# Side chains at a nanobody's interface with RsfS

The starting design is a 126-residue nanobody (VHH) with no reliably predicted position on its target, the ribosomal silencing factor RsfS from Bacillota. Every structure and binding outcome here is computed rather than measured.

Target sequence: MGLSIKEIALLAAETASSKKAKDTVILDIKGLSLIADYFVICSGNSETQVQAITKEIKDKMAEAGIEIKGTEGLDQARWVLIDLGDVVVHVFHKEEREFYNLERLWGDAPRIEFEENE

Starting nanobody: EVQLLESGGGLVQPGGSLRLSCAASGFTINDYIMSWVRQAPGKGPEWVSGIRLDSGKTYYADSVQGRFTISRDNSKNTLYLQMNSLRAEDTAVYYCARIDFSDIKAVILGGPFGSRGQGTLVTVSS

The two are predicted to dock like this:
Amino acid sequence: MGLSIKEIALLAAETASSKKAKDTVILDIKGLSLIADYFVICSGNSETQVQAITKEIKDKMAEAGIEIKGTEGLDQARWVLIDLGDVVVHVFHKEEREFYNLERLWGDAPRIEFEENE
Amino acid sequence: EVQLLESGGGLVQPGGSLRLSCAASGFTINDYIMSWVRQAPGKGPEWVSGIRLDSGKTYYADSVQGRFTISRDNSKNTLYLQMNSLRAEDTAVYYCARIDFSDIKAVILGGPFGSRGQGTLVTVSS
Repeated sequence: MGLSIKEIALLAAETASSKKAKDTVILDIKGLSLIADYFVICSGNSETQVQAITKEIKDKMAEAGIEIKGTEGLDQARWVLIDLGDVVVHVFHKEEREFYNLERLWGDAPRIEFEENE
Repeated sequence: EVQLLESGGGLVQPGGSLRLSCAASGFTINDYIMSWVRQAPGKGPEWVSGIRLDSGKTYYADSVQGRFTISRDNSKNTLYLQMNSLRAEDTAVYYCARIDFSDIKAVILGGPFGSRGQGTLVTVSS
């Protein structure tokens, strides 16, 4: 059950999309940050949806045998961070997504294409 | 209890070398992102170098690239910074830092570089 780092990022993004997350992107940040190799960034329209997206991602990671090293911000559900080691998942409330605008901050990072569910 | 104890600082002439050590206790350094941060007199903290958990991939600020080497010894739970070709502008208090999960948001936004020890003074002077 050895998923590659990129496959873990793809699984997280696909799972977010299956829970109707908005604006899901994967940033390849290898060489740009010591935090992770990939950021997966997505949004929910409400605190409830942010929590639901987070839960599904964590459930899918556990099913795939991927260690979840930590989760931050789930109670407030405005910016949830899921630490998967070399992949960090960001589940934003739509307002916080707009305010922090990580895509602009990390604008030099290549994006990884994936099949998005609608 | 998490502790970080830096040592190895001192007075050295320009062009000289020093090796800094950071003994960690209360956690396994291989499980965390570890870094060196320095603070020169009258200036704000400056990130110097970092080493990733597990893989051990290393990163360096442009100002030290090619002169400094970060490393770790997991059997001794100790982080090192080998500093070669030292310059006067390297004079600073050097801190070992652990990036906790709670620090990741601040680091992503360009903020502080995690929890650090008390530091060790490096003075580069003729």

Numbering is sequential along each chain, without an antibody scheme. All swaps are in the binder.

## CDR2 and CDR3 against the target's strands

What does p.Leu53Arg do in CDR2, where the leucine has no dependable contacts? Predicted binding is much stronger, and the swap is kept. Arg53 forms a salt bridge with target Asp83 and rests against Gly85 and the like-charged Lys69. Pairing with Asp83 probably helps settle the nanobody in place.

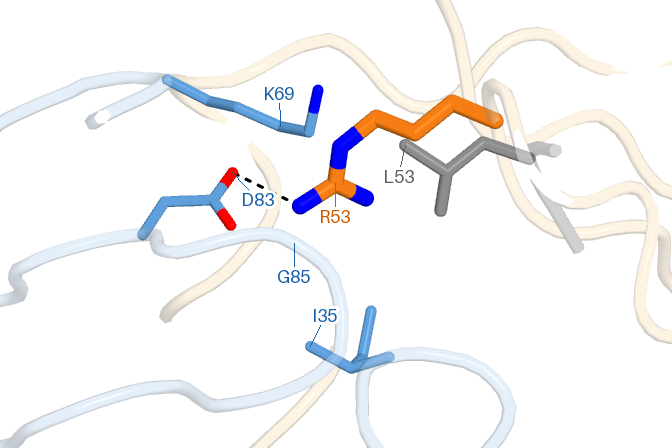
The p.Leu53Arg swap, with the old side chain gray, the new one orange, and target Ile35, Lys69, Asp83 and Gly85 blue. Throughout, dashed lines are the polar contacts of just the one model drawn; the description keeps to bonds found in a majority of the models.

In CDR3, Lys105 lies against target Glu72, Trp79 and Leu81 and hydrogen-bonds to Trp79's backbone. How does p.Lys105Phe fare? It is expected to reduce affinity sharply, so lysine stays. Phenylalanine touches the same residues but lacks the hydrogen bond, which likely contributes to the loss.

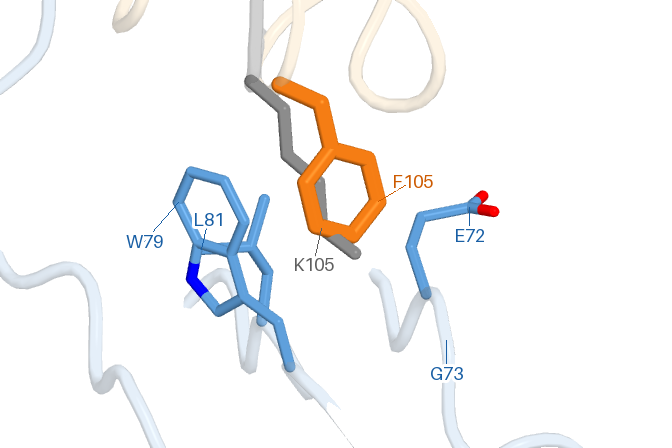
The p.Lys105Phe swap beside target Glu72, Trp79 and Leu81.

What follows from p.Arg53Gly, at the position touching target Lys69, Asp83 and Gly85? This variant is predicted to bind more weakly than the best design so far and is dropped. Glycine makes no lasting contact, and binder Arg52 loses its bond to target Ser33, suggesting that Arg53 also steadies its neighbor.

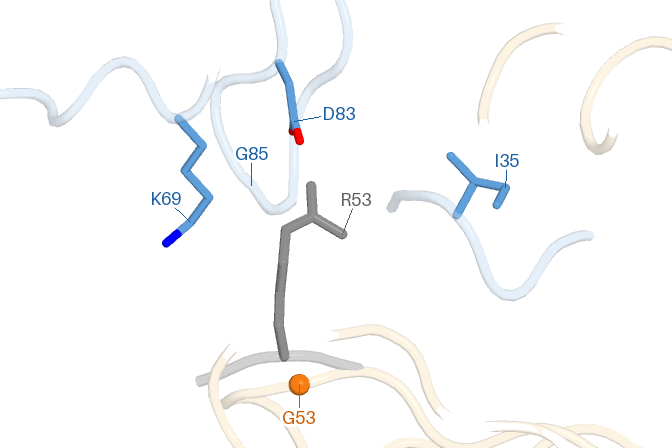
The p.Arg53Gly swap near target Lys69, Asp83 and Gly85.

How does p.Lys105Met affect the contact with target Glu72, Trp79 and Leu81? The predicted effect is negative, and lysine remains. Methionine keeps those neighbors but loses the backbone hydrogen bond. Its flexible chain may fit more easily than phenylalanine's ring, which would explain the smaller penalty.

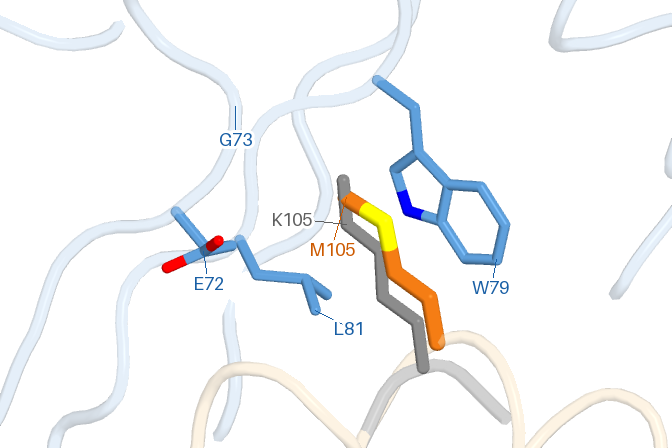
The p.Lys105Met swap with target Glu72, Trp79 and Leu81.

Binder Ile104 touches target Ile35 and Leu81. What happens with p.Ile104Tyr? It is predicted to improve binding and joins the best design so far. Tyrosine meets target Ile35 and Val88, and its larger side chain may cover this hydrophobic patch better. Meanwhile, binder Arg53 loses touch with target Lys69, and binder Lys105 with target Glu72.

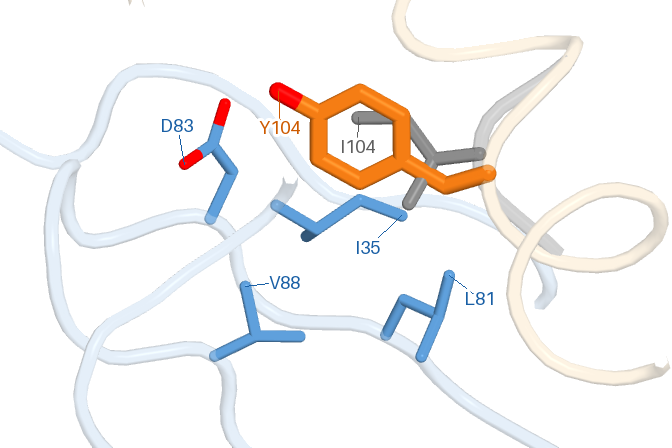
The p.Ile104Tyr swap among target Ile35, Leu81 and Val88.

## Around the target's Ile35 loop

Binder Tyr59 lies along target Gly31, Ser33 and Leu34, while binder Val107 touches target Ile35. What does p.Tyr59Gln + p.Val107Arg do? Predicted binding is about the same, and neither swap is kept. Gln59 touches Leu34 and hydrogen-bonds to Ser33's backbone, while Arg107 only grazes Ile35. The new bond may offset lost packing, though the individual effects cannot be separated.

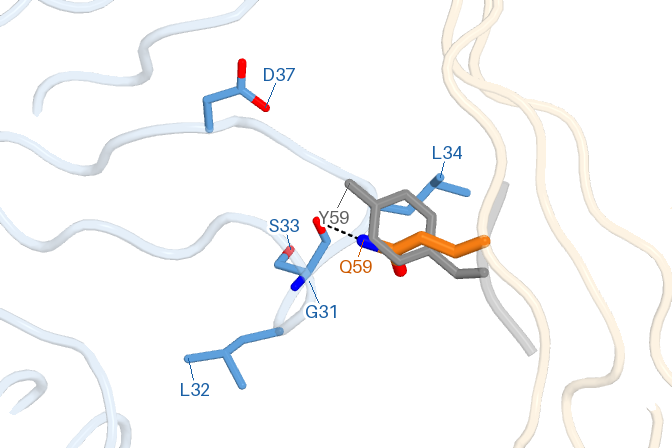
The p.Tyr59Gln swap alongside target Gly31, Ser33 and Leu34.

In CDR1, Ile33 rests on target Leu34 and Ile35. How does p.Ile33Tyr compare? It is predicted to impair binding, so isoleucine stays. Tyrosine keeps both contacts and adds a hydrogen bond to Ile35's backbone. However, salt bridges from binder Asp54 and Lys57 to target Lys69 and Asp37 disappear, as does binder Val107's contact with Ile35. The ring may displace its surroundings.

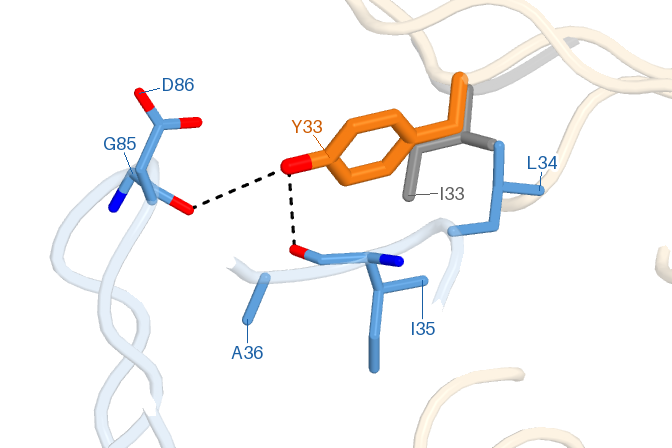
The p.Ile33Tyr swap next to target Leu34 and Ile35.

Binder Arg52 hydrogen-bonds to the backbone of target Ser33, Leu34 and Ala36 and forms salt bridges with Asp37 and Asp86. What is the effect of p.Arg52Phe? Predicted binding is weaker, and the swap is discarded. Phenylalanine leans on target Ile35 and Asp86, but this packing apparently cannot replace arginine's polar network.

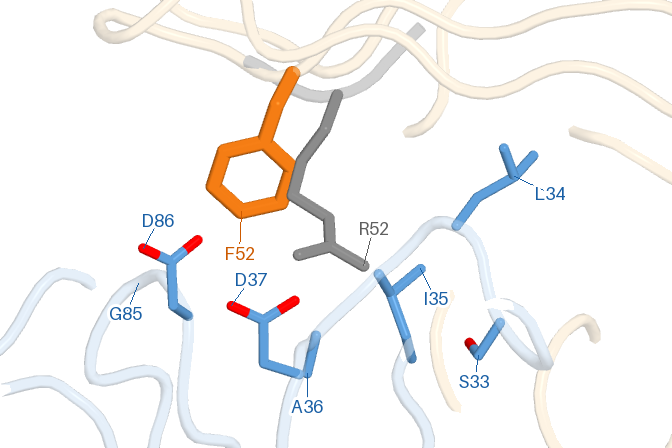
The p.Arg52Phe swap near target Ile35, Asp37 and Asp86.

What about p.Arg52Tyr, within that same network? The variant is predicted to bind far more weakly, so arginine is retained. Tyrosine touches target Leu34 and Ile35 and hydrogen-bonds to Asp86 and Ile35's backbone. Losing the charge probably hurts both aromatic variants. Here binder Asp54 also loses its salt bridge to target Lys69, which may deepen the penalty.

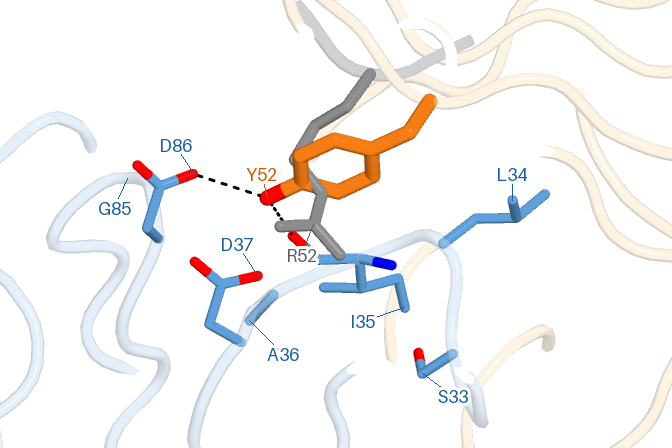
The p.Arg52Tyr swap with target Leu34, Ile35 and Asp86.

## The hydrophobic face and its polar rim

Binder Tyr104 sits on target Ile35 and Val88. How does p.Tyr104Arg turn out? The predicted effect is neutral, and tyrosine stays. Arginine reaches target Glu72, Trp79 and Leu81 instead, bonding to the backbones of the first two. These gains may balance losses elsewhere, including binder Lys57's salt bridge and binder Phe101's contacts with target Gly70 and Thr71.

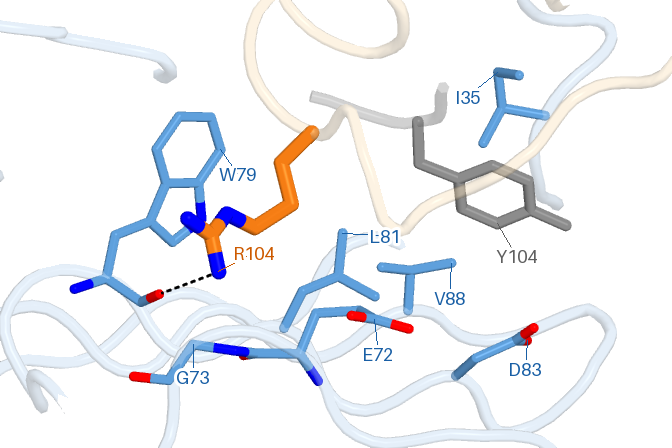
The p.Tyr104Arg swap among target Ile35, Glu72, Trp79 and Val88.

Binder Arg52 holds the target's Ile35 loop and Asp86, while binder Lys105 meets target Trp79 and Leu81. What comes of p.Arg52Phe + p.Lys105Trp? The pair is expected to reduce affinity greatly and is set aside. The nanobody can no longer be placed reliably. Since p.Arg52Phe alone costs less, tryptophan probably adds to the damage.

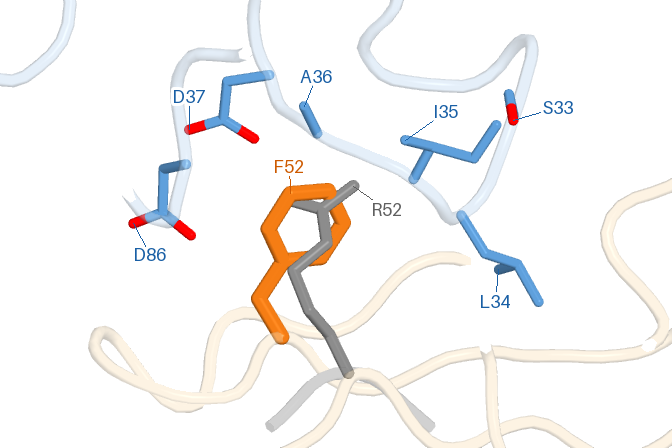
The p.Arg52Phe swap from this pair, near target Ser33, Asp37 and Asp86.

What does p.Tyr104Asn do where tyrosine covers target Ile35 and Val88? Predicted binding is much weaker, and tyrosine remains. No trustworthy arrangement emerges, so contacts cannot explain the result. Asparagine may be too short and polar either to pack like isoleucine and tyrosine or to reach arginine's alternative partners.

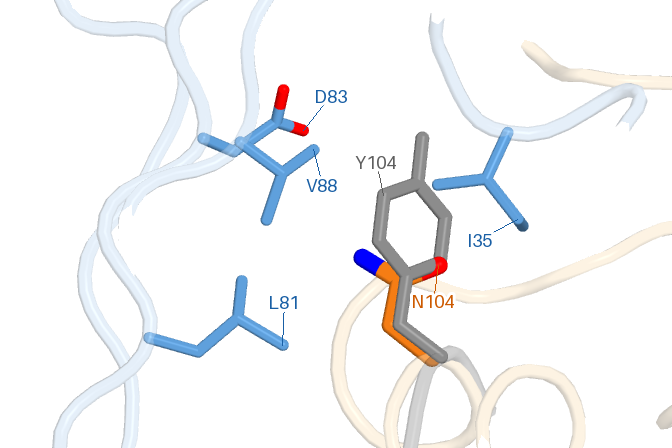
The p.Tyr104Asn swap with target Ile35, Leu81 and Val88.

Binder Ile108 nestles against target Ile35, Phe39 and Leu102. Does p.Ile108Val change anything? Expected affinity is essentially unchanged, and isoleucine is kept. Valine gives up Ile35, retains the other two, and adds target Trp79 and His90, while its backbone hydrogen-bonds to target Trp106. The exchange appears roughly even.

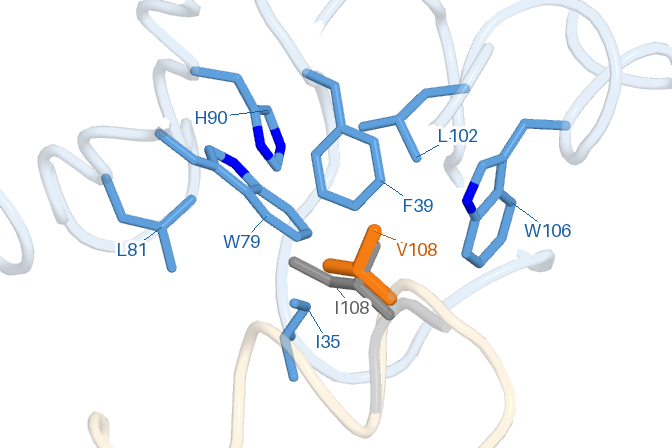
The p.Ile108Val swap amid target Phe39, Trp79, His90, Leu102 and Trp106.

Binder Asp54 pairs with target Lys69, and binder Phe101 lies across target Gly70, Thr71, Glu72, Leu81 and Asp83. How does p.Asp54Glu + p.Phe101Leu fare? It is expected to enhance affinity, and both swaps are carried forward. Each new residue keeps the same partners, so the contacts leave the gain unexplained. Glutamate's reach or leucine's fit could help, but neither is tested alone.

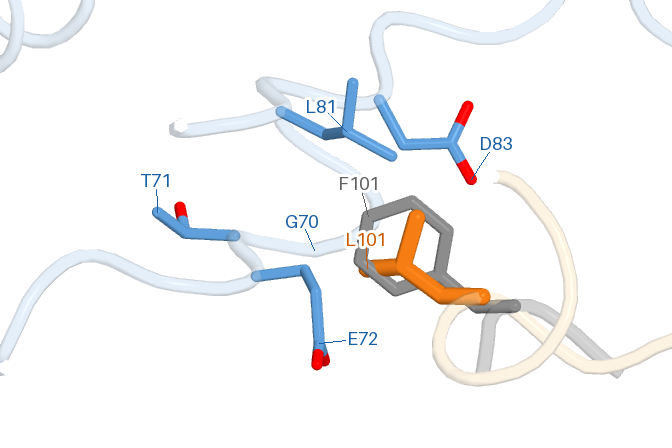
The p.Phe101Leu swap over target Gly70, Thr71, Glu72, Leu81 and Asp83.

Binder Arg52 still engages the target's loop backbone, Asp37 and Asp86, and binder Tyr104 now touches target Leu81 as well as Ile35 and Val88. What results from p.Arg52Lys + p.Tyr104Pro? The predicted effect is strongly negative, and both swaps are dropped. The nanobody's placement becomes uncertain. Lysine offers fewer hydrogen-bonding options and proline may distort CDR3, so either or both could be responsible.

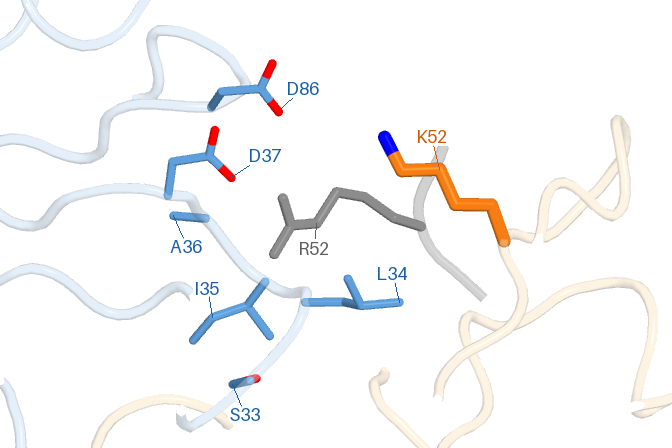
The p.Arg52Lys swap beside target Ser33, Ala36, Asp37 and Asp86.

## The whole interface

The best design overall carries p.Leu53Arg + p.Asp54Glu + p.Phe101Leu + p.Ile104Tyr. It is predicted to bind far more tightly than the start, with a confidently modelled interface.

Final nanobody: EVQLLESGGGLVQPGGSLRLSCAASGFTINDYIMSWVRQAPGKGPEWVSGIRRESGKTYYADSVQGRFTISRDNSKNTLYLQMNSLRAEDTAVYYCARIDLSDYKAVILGGPFGSRGQGTLVTVSS

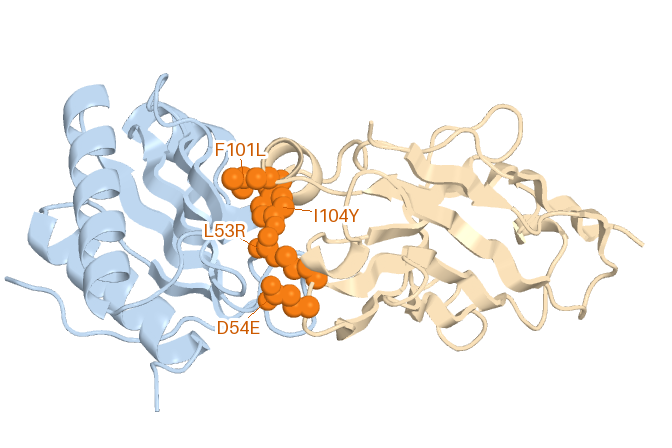
The final complex, with the target pale blue, the binder pale orange, and side chains that differ from the start as orange spheres.

In CDR2, the predictions favor complementary charges. Binder Arg52 ties together the target's loop backbone, Asp37 and Asp86, and binder Arg53 pairs with target Asp83. Binder Glu54 and Lys57 meet target Lys69 and Asp37, respectively. Nearby, binder Ile33 and Tyr59 cover target Leu34.

In CDR3, they favor largely hydrophobic packing by Leu101, Tyr104, Val107, Ile108 and Leu109 across a target surface that includes Ile35, Phe39, Trp79 and Leu81. Binder position 105 does best with lysine, which both packs and bonds to the target backbone. Position 104 tolerates a long arginine, and 108 accepts valine.

The predictions argue against aromatic rings at binder positions 33, 52 and 105, methionine at 105, glycine at 53, asparagine at 104, and lysine at 52 combined with proline at 104. They favor side chains that add contact while leaving the surrounding salt bridges and backbone hydrogen bonds intact.